# Shaping a minibinder for a thioredoxin domain-containing protein

The target is a thioredoxin domain-containing protein from Bacteroidota, possibly one domain of a longer chain. The site spans several helices, neighboring strands and the loops between them.

Target sequence: MKTVKSIFTSMILALMVSASVMAQSEPKVVAVVNKADWCPVCQANGERAMAAFMNNNKDGAIKFVANDLTSTETRDKSAEELKSVGLEQAAGKVQGTGLVSFYNPKTKTLLNQISVASSDAELVAAMLTAKKEIK

The starting minibinder has 67 residues, forming two helices joined by a glycine-rich loop: DEDEIIIIIIILLIYRIYQLIERARQVREAARAFGGGGGGREVRNMLRQIIREIIIQLIQLIILLLL

A model of the two together, with the target as the first chain:
């Protein structure tokens, strides 16, 4: 009654679902985004850079955290968020805007750094290099 | 057994939907980090794609429940 057609259909669906589920992984790298409202490079490139990273971060291996340098208030709020991930001191050394700094959250070490003005290919390569440095 | 296979597929579909919801959260977090709030074109495009895929998975789930 439920013949070769039913078994074939079920196997195809299971393969499609299984492949999708296996793409997910736990976050391993923290990327600190140095930005400000007055930063021309951030204004010109921020959304493009975000899209390039997130289209290539479907496994969730990179967590993005803001370091908003717009004002003293945003700096203080960012410092609190950075403290919660253990990166306040390491990320506090980086003062430029329009930069993404990739950190090992366990060792607090800088793995890689790139300007948001870089090409999409360079942005993705920097992210993949940081993932490789961890494992 | 076919019934066991169908149940496994349903569980995997539910887990896939959970993963898609988590991905939407991660996209919104990244959008905040880069300063483009939730209204940017790239954020909307990514969220729209995620929502479309959730709808497809829900339709597949409904079809399996009718078998």
């Amino acid at each position: 009654m439920k013949t070769v057609k039913s078994i074939f259909t079920s196997m195809i669906l299971a393969l499609m679902v299984s492949a999708s589920v296996m793409a997910q992984s736990e976050p391993k790298v923290v990327a600190v985004v140095n930005k400000a409202d007055w930063c021309p490079v951030c204004q010109a490139n921020g959304e493009r850079a975000m899209a390039a990273f997130m289209n290539n971060n479907k496994d969730g291996a990179i967590k993005f955290v803001a370091n908003d340098l717009t004002s003293t208030e945003t700096r203080d709020k960012s410092a609190e968020e950075l403290k919660s991930v253990g990166l306040e001191q390491a990320a506090g050394k980086v003062q430029g805007t329009g930069l993404v700094s990739f950190y090992n959250p366990k060792t607090k070490t800088l793995l890689n750094q790139i300007s948001v003005a870089s090409s999409d290919a360079e942005l993705v390569a920097a992210m993949l290099t940081a993932k490789k440095e961890i494992k | 057994d076919e019934d066991e296979i169908i149940i496994i597929i349903i569980i995997l579909l539910i887990y896939r939907i959970y993963q898609l919801i988590e991905r939407a959260r991660q996209v919104r977090e990244a959008a905040r980090a880069f300063g483009g709030g939730g209204g940017g074109r790239e954020v909307r495009n990514m969220l729209r794609q995620i929502i479309r895929e959730i709808i497809i998975q829900l339709i597949q789930l409904i079809i399996l429940l009718l078998l």

All structures and binding outcomes here are computed predictions, and none has been measured. Each variant applies the binder substitutions in its heading to the best design so far. Because substitutions come in groups, their individual effects can only be inferred.

## Isoleucine 9 to threonine, leucine 12 to phenylalanine, phenylalanine 34 to asparagine, glutamate 42 to lysine

The binder's Ile9 and Leu12 touch the target's N-terminal segment, and Glu42 meets target Glu47. Phe34 nestles among target Val33, Met50, Phe53 and Phe64. Does this variant hold the target more tightly?

Seemingly not; its predicted grip loosens greatly, and it has no reliable placement. Polar asparagine probably cannot replace a ring in that oily pocket.

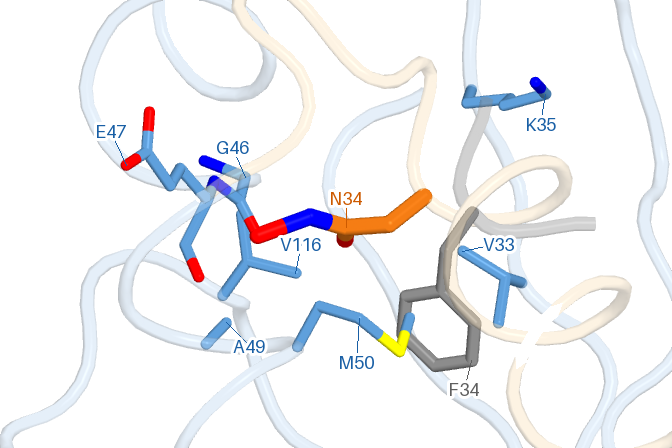
Phenylalanine 34 (old, gray) to asparagine (new, orange), with target residues including Val33 and Met50 in blue. These views use one predicted model apiece and draw its polar contacts as dashes; the description keeps to bonds found in a majority of the models.

## Arginine 23 to glutamine, glutamine 26 to leucine, leucine 64 to histidine

Binder Arg23 hydrogen-bonds to the backbone of target Met54, while Gln26 and Leu64 only graze the target. Is this set an upgrade?

No, a large predicted downgrade. Leu26 rests against target Gly60, but the binder shifts and sheds contacts along its first helix. The shorter Gln23 loses the hydrogen bond, which may contribute.

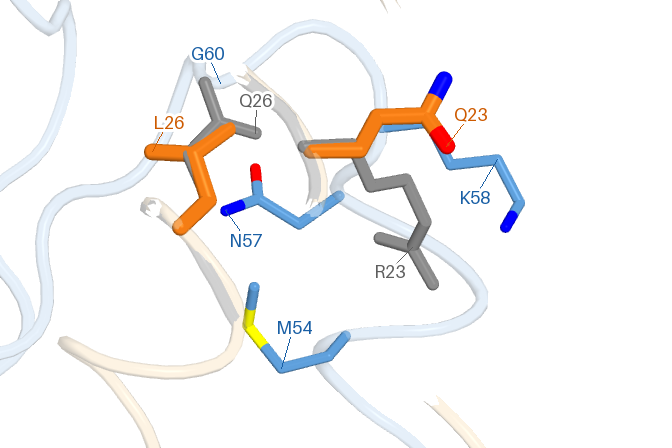
Arginine 23 to glutamine and glutamine 26 to leucine near target Met54 and Gly60, with the old binder overlaid.

## Glutamate 22 to arginine, alanine 30 to glycine, arginine 41 to asparagine, glutamate 42 to serine

Binder Glu22 has no stable partner, Ala30 touches target Met54 and Phe64, and the backbones of Arg41 and Glu42 hydrogen-bond to target Glu47. Do these substitutions leave binding intact?

No, they badly impair predicted binding. Arg22 gains a hydrogen bond to target Ser25, but both bonds to Glu47 disappear. Gly30 offers less surface and may also loosen the helix.

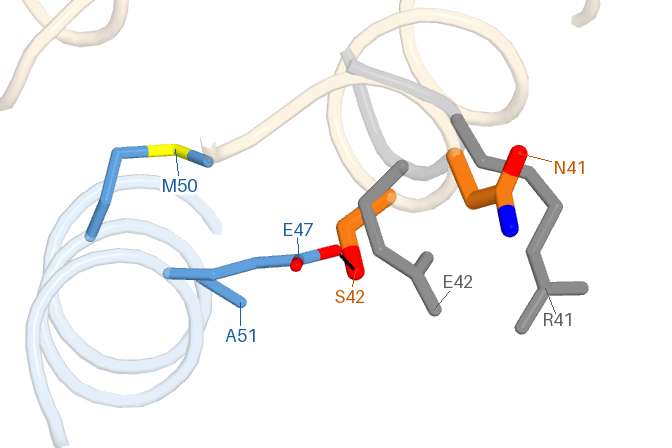
Glutamate 42 to serine and arginine 41 to asparagine near target Glu47, with the old binder overlaid.

## Leucine 12 to valine, arginine 32 to proline, glycine 35 to aspartate

Binder Leu12 touches target Val17. Arg32 forms a salt bridge with target Glu81 and a backbone hydrogen bond to target Lys35, which Gly35 brushes. How well does this variant bind?

Less well than before, the prediction suggests. Asp35 takes over the bond to Lys35, but the binder moves, losing the salt bridge and the Val17 contact. Proline may distort the helix.

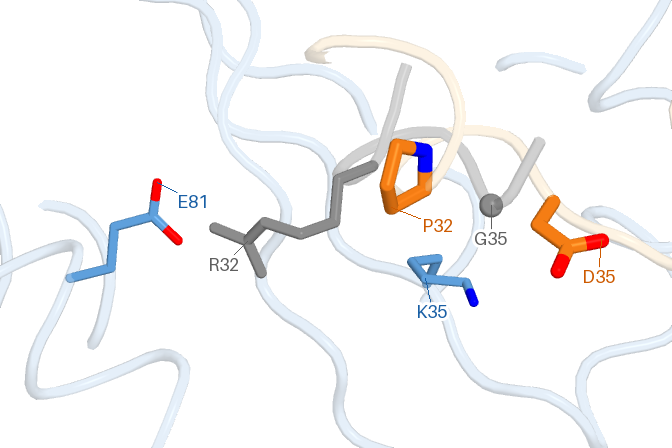
Arginine 32 to proline and glycine 35 to aspartate, with target Lys35 and Glu81.

## Glycine 36 to valine, glycine 40 to serine, glutamate 42 to alanine

The two loop glycines make little contact, while binder Glu42 lies against target Glu47 and Ala51. Which binds more tightly, this variant or the starting design?

The variant is predicted to, and it becomes the best design so far. Val36 reaches target Glu47 and Met50, Ser40 only skims Glu47, and Ala42 keeps the backbone hydrogen bond. Added nonpolar contact and less repulsion between glutamates could both help.

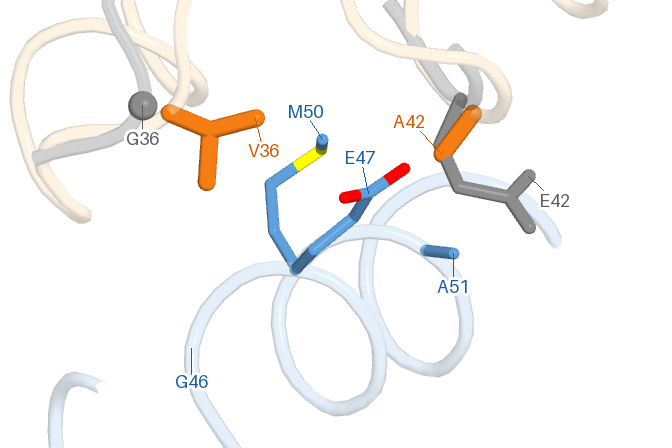
Glutamate 42 to alanine and glycine 36 to valine, with target Glu47 and Met50.

## Glutamate 2 to aspartate, glycine 35 to tryptophan, valine 36 to isoleucine, alanine 42 to phenylalanine

Binder Glu2 now lacks a partner, Gly35 brushes target Lys35, and Val36 and Ala42 touch target Glu47. Is this variant a worse binder?

Yes, it is predicted to bind far worse. Trp35 adds contacts and Ile36 preserves valine's, but Phe42 trades Glu47 for target Ala51, and binder Arg41 loses its hydrogen bond. The bulky rings may push the binder out of position.

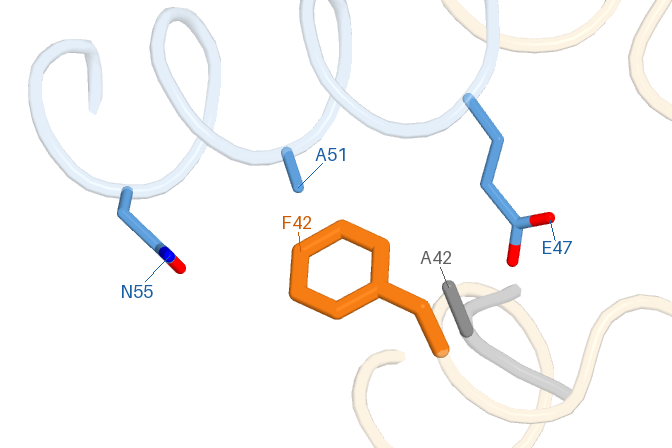
Alanine 42 to phenylalanine near target Glu47 and Ala51, with the old binder overlaid.

## Arginine 16 to glutamine, glutamine 19 to asparagine, arginine 23 to tyrosine, alanine 33 to valine

Binder Arg16 and Gln19 now make little contact. Arg23 bonds to target Met54, and Ala33 lies on the target's strand from Phe64 to Ala66. Does this variant hold on more tightly?

Seemingly yes; its modelled grip improves, and all four substitutions carry forward. The binder resettles, with its Val33 also reaching the target's Val33. Tyr23 keeps the Met54 bond, Asn19 bonds to the backbone of target Met22, and Gln26 bonds to target Gln24. Fuller packing and the new hydrogen bonds plausibly share the credit.

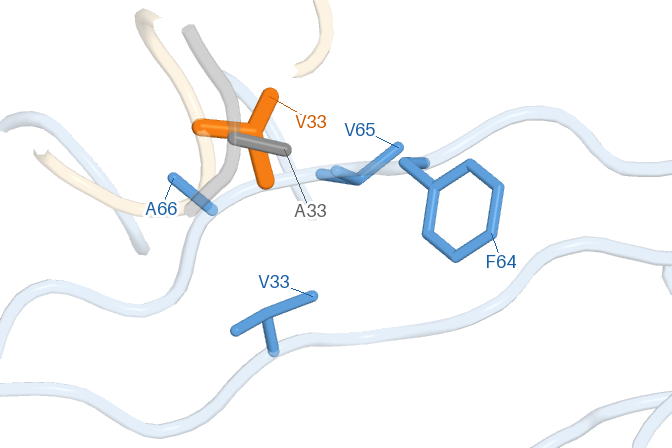
Alanine 33 to valine, with target Val33, Phe64, Val65 and Ala66.

## Isoleucine 5 to glutamate, isoleucine 9 to alanine, glutamate 29 to glutamine

Both isoleucines touch target Leu13, and binder Glu29 sits near the similarly charged target Glu81. Is this an upgrade?

No, more of a predicted sidegrade, so it is not kept. Gln29 removes the repulsion, but binder Arg32 loses its salt bridge. Packing thins at positions 5 and 9 and grows elsewhere on the helix, so the effects may cancel.

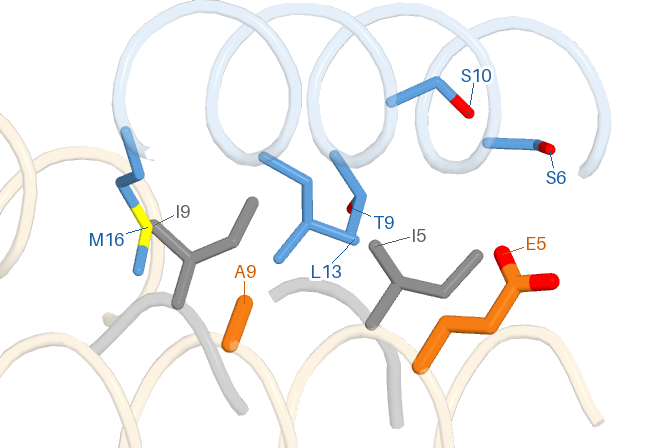
Isoleucine 9 to alanine and isoleucine 5 to glutamate, with target Leu13 and Met16.

## Phenylalanine 34 to asparagine, valine 36 to alanine, arginine 41 to methionine, leucine 67 to phenylalanine

Binder Phe34 fills its pocket, Val36 and Arg41 engage target Glu47, and Leu67 touches target Lys5. Does binding survive intact?

No, predicted binding suffers severely, and no dependable complex emerges. Trimming nonpolar surface from both positions 34 and 36 is a likely cause.

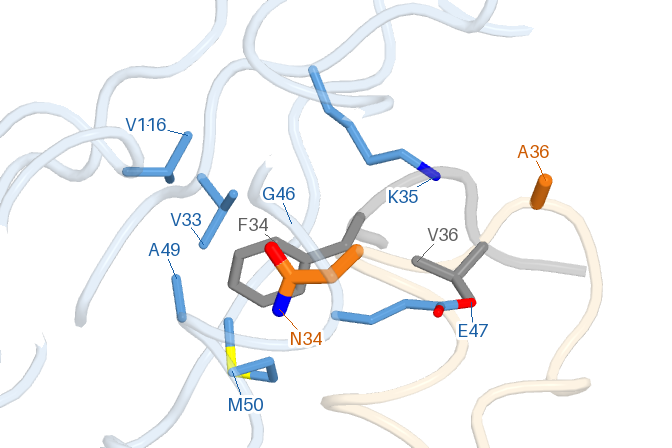
Phenylalanine 34 to asparagine and valine 36 to alanine, with target Val33, Glu47 and Met50.

## Glutamate 2 to aspartate, glutamate 22 to glutamine, arginine 32 to lysine, leucine 67 to glutamate

Binder Glu2 grazes the target, while Glu22, Arg32 and Leu67 meet target Gln24, Glu81 and Lys5, respectively. How well does the binder bind afterward?

Probably about as well as before, by prediction, and the best design so far stands. Those contacts all vanish, suggesting that even the salt bridge is dispensable, although lost repulsion between binder Glu29 and target Glu81 may compensate.

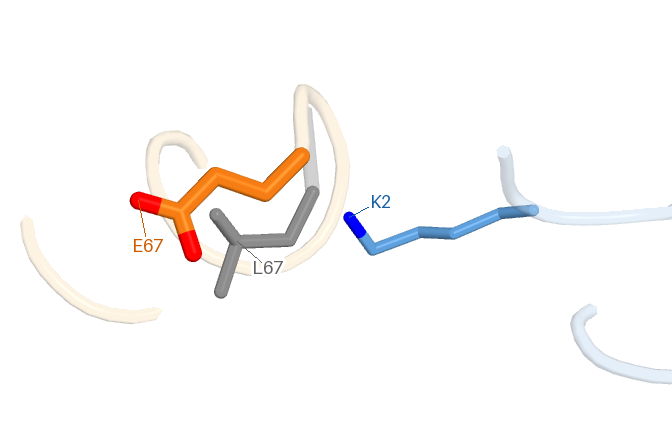
Leucine 67 to glutamate near target Lys2, with the old binder overlaid.

## Leucine 13 to arginine, tyrosine 23 to phenylalanine, glutamine 26 to aspartate, alanine 42 to tyrosine

Binder Leu13 touches target Met16, while Tyr23, Gln26 and Ala42 hydrogen-bond to target Met54, Gln24 and Glu47, respectively. Which binds more tightly, this variant or the best design so far?

The prediction favors the best design so far. The variant shifts and loses those bonds and the Met16 contact. Phe23 still packs but has no hydroxyl to donate, and Tyr42's broader contact apparently fails to make up the losses.

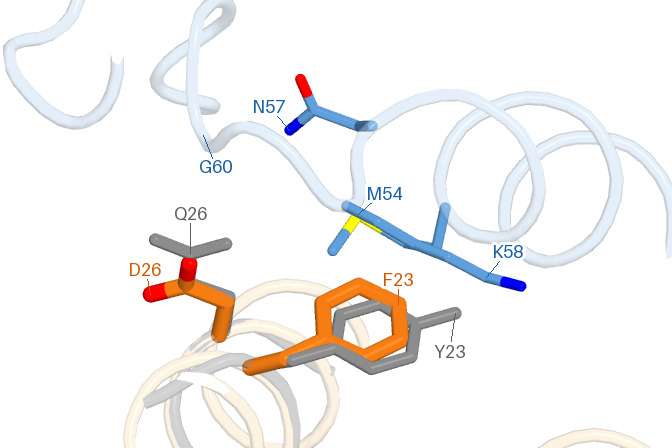
Tyrosine 23 to phenylalanine and glutamine 26 to aspartate near target Met54 and Lys58, with the old binder overlaid.

## Valine 27 to methionine, valine 33 to isoleucine, arginine 41 to threonine

The binder's Val27 touches target Met54, its Val33 lies on the target's strands, and its Arg41 bonds to target Glu47. Is this variant a worse binder?

Yes, its computed binding is weaker. Met27 and Ile33 keep the same partners, but Thr41 loses the backbone bond, though binder Ser40 gains a bond to Glu47. Phe34 also parts from target Val100, hinting at a poorer fit in the pocket.

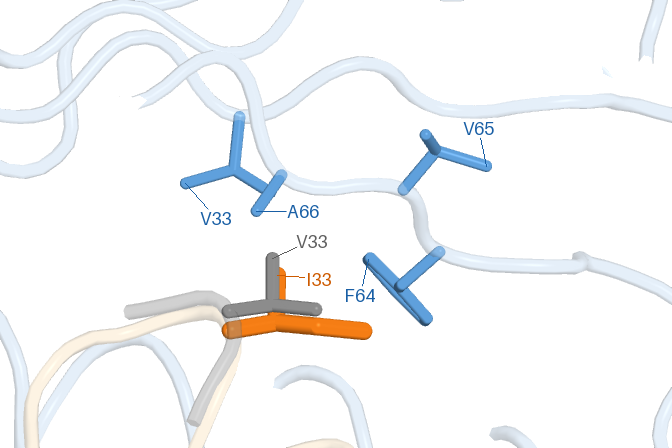
Valine 33 to isoleucine, with target Val33, Phe64, Val65 and Ala66.

## Phenylalanine 34 to valine, serine 40 to tyrosine, leucine 67 to phenylalanine

Binder Phe34 reaches target Phe53 and Val100, Ser40 skims target Glu47, and Leu67 touches target Lys5. Does this variant grip more tightly?

Seemingly not; its predicted hold is far weaker, and its position becomes uncertain. Valine is hydrophobic but probably too short to fill the pocket.

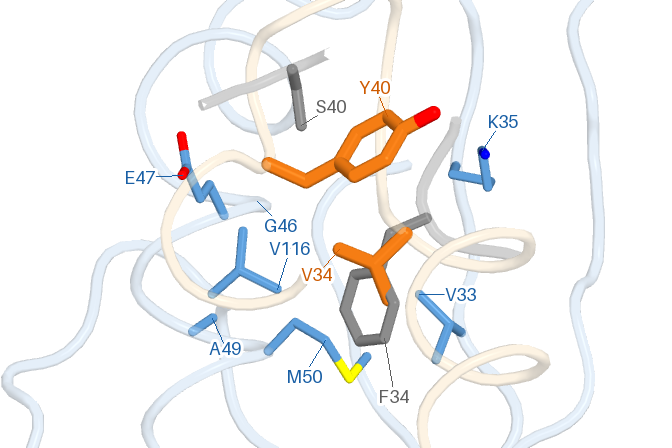
Phenylalanine 34 to valine and serine 40 to tyrosine, with target Val33, Glu47 and Met50.

## Leucine 12 to asparagine, tyrosine 23 to phenylalanine, phenylalanine 34 to tyrosine, arginine 41 to tyrosine

Binder Leu12 has no lasting contact, Phe34 occupies the pocket, and Tyr23 and Arg41 bond to target Met54 and Glu47. Is this combination an upgrade?

No, a steep predicted downgrade. Both hydrogen bonds go, and Tyr34 stays in the pocket but misses target Val100. Its hydroxyl may be poorly suited to such nonpolar surroundings.

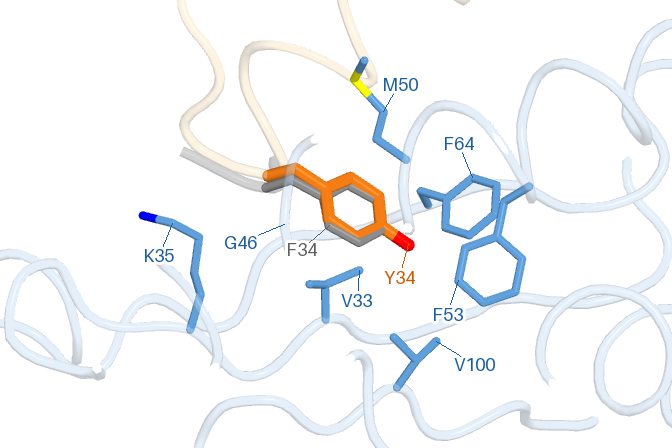
Phenylalanine 34 to tyrosine, with target Met50, Phe53, Phe64 and Val100.

## Glutamate 29 to lysine, alanine 42 to serine, leucine 67 to methionine

Binder Glu29 lies near target Glu81, Ala42 bonds to target Glu47, and Leu67 touches target Lys5. Do these substitutions leave binding intact?

Yes, predicted binding is essentially untouched, and they are not carried forward. Lys29 and Met67 find no stable partners. Ser42 keeps the backbone bond and adds another to Glu47, suggesting that a small polar side chain also fits.

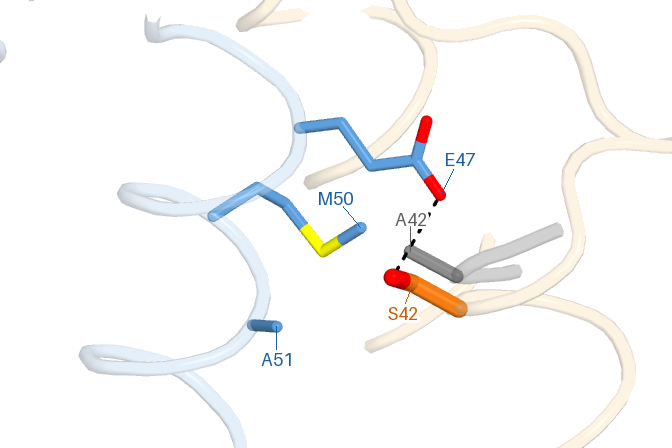
Alanine 42 to serine, with target Glu47, Met50 and Ala51.

## Glutamate 2 to tyrosine, phenylalanine 34 to isoleucine, glycine 35 to histidine, serine 40 to glutamate

Binder Phe34 sits in the pocket, while the other three touch the target only lightly. How well does this variant bind?

Far less well, according to the prediction. Ile34 retains only target Met50 and Phe64. His35 bonds to target Lys35 through its backbone, and binder Val36 leaves target Glu47 and Met50. An underfilled pocket and a rearranged loop may both matter.

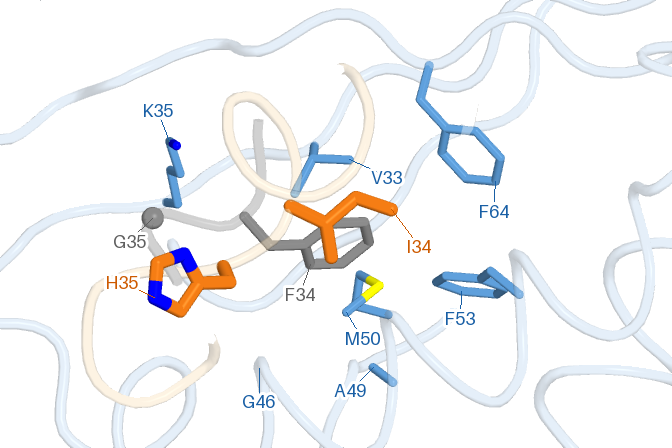
Phenylalanine 34 to isoleucine and glycine 35 to histidine, with target Lys35, Met50 and Phe64.

## Glutamate 2 to arginine, isoleucine 8 to leucine, glutamine 16 to leucine

Binder Glu2 and Ile8 make little or no contact, and Gln16 brushes target Ser20 and Met22. Which binds more tightly, this variant or the best design so far?

Neither; their predicted binding looks equivalent, so the variant is set aside. Leu16 settles against target Ser18 and Met22, and the first helix swaps some contacts for others, apparently an even trade.

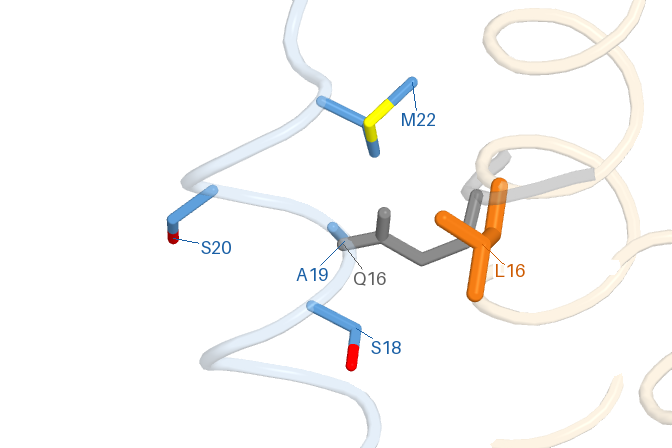
Glutamine 16 to leucine, with target Ser18, Ser20 and Met22.

## Isoleucine 9 to asparagine, leucine 13 to tyrosine, valine 33 to tryptophan

The binder's Ile9 and Leu13 touch target Met16, and its Val33 fits against the target's strands. Is this variant a worse binder?

Yes, it is expected to bind much worse. Asn9 and Tyr13 lose contact, and the binder shifts. Trp33 touches target Met54 but keeps only Phe64 among its strand partners, probably because it is too large for valine's place.

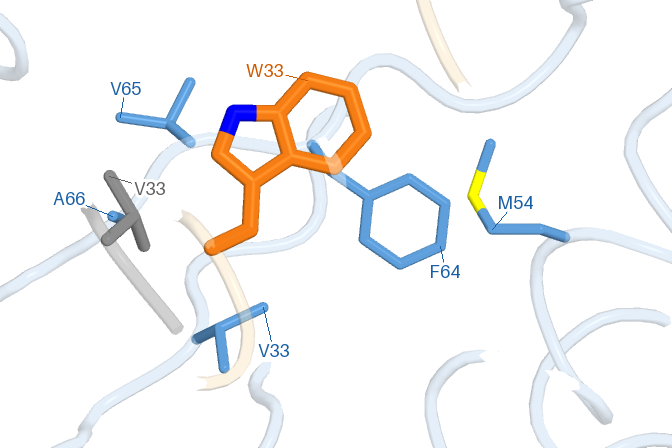
Valine 33 to tryptophan, with target Val33, Met54 and Phe64.

## The resulting design

The best design overall combines glycine 36 to valine, glycine 40 to serine and glutamate 42 to alanine with arginine 16 to glutamine, glutamine 19 to asparagine, arginine 23 to tyrosine and alanine 33 to valine. It is predicted to bind far better than the start, with a confidently modelled interface.

Final sequence: DEDEIIIIIIILLIYQIYNLIEYARQVREAARVFGVGGGSRAVRNMLRQIIREIIIQLIQLIILLLL

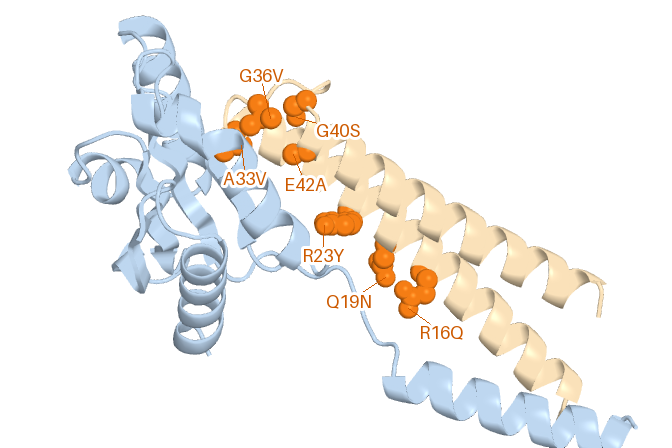
The final complex, with the target pale blue, the binder pale orange and substituted side chains as orange spheres.

## What this target wants

The predictions favor a hydrophobic center built around binder Phe34, set among target Val33, Met50, Phe53, Phe64 and Val100. Every variant replacing it fares far worse, though always alongside other substitutions. Beside it, they favor modest nonpolar side chains: valine at binder positions 33 and 36, and alanine at 30.

Around that center, they favor hydrogen bonds: a donor such as binder Tyr23 that reaches target Met54, and the backbone at positions 41 and 42 held against target Glu47, with arginine at 41 and a small alanine or serine at 42. Contacts from the binder's ends and the salt bridge to target Glu81 appear more negotiable.

The predictions argue against replacing binder Phe34 or Arg41, putting aromatic rings at 33 or 42, losing the donor at 23, and introducing glycine or proline where the first helix meets the site.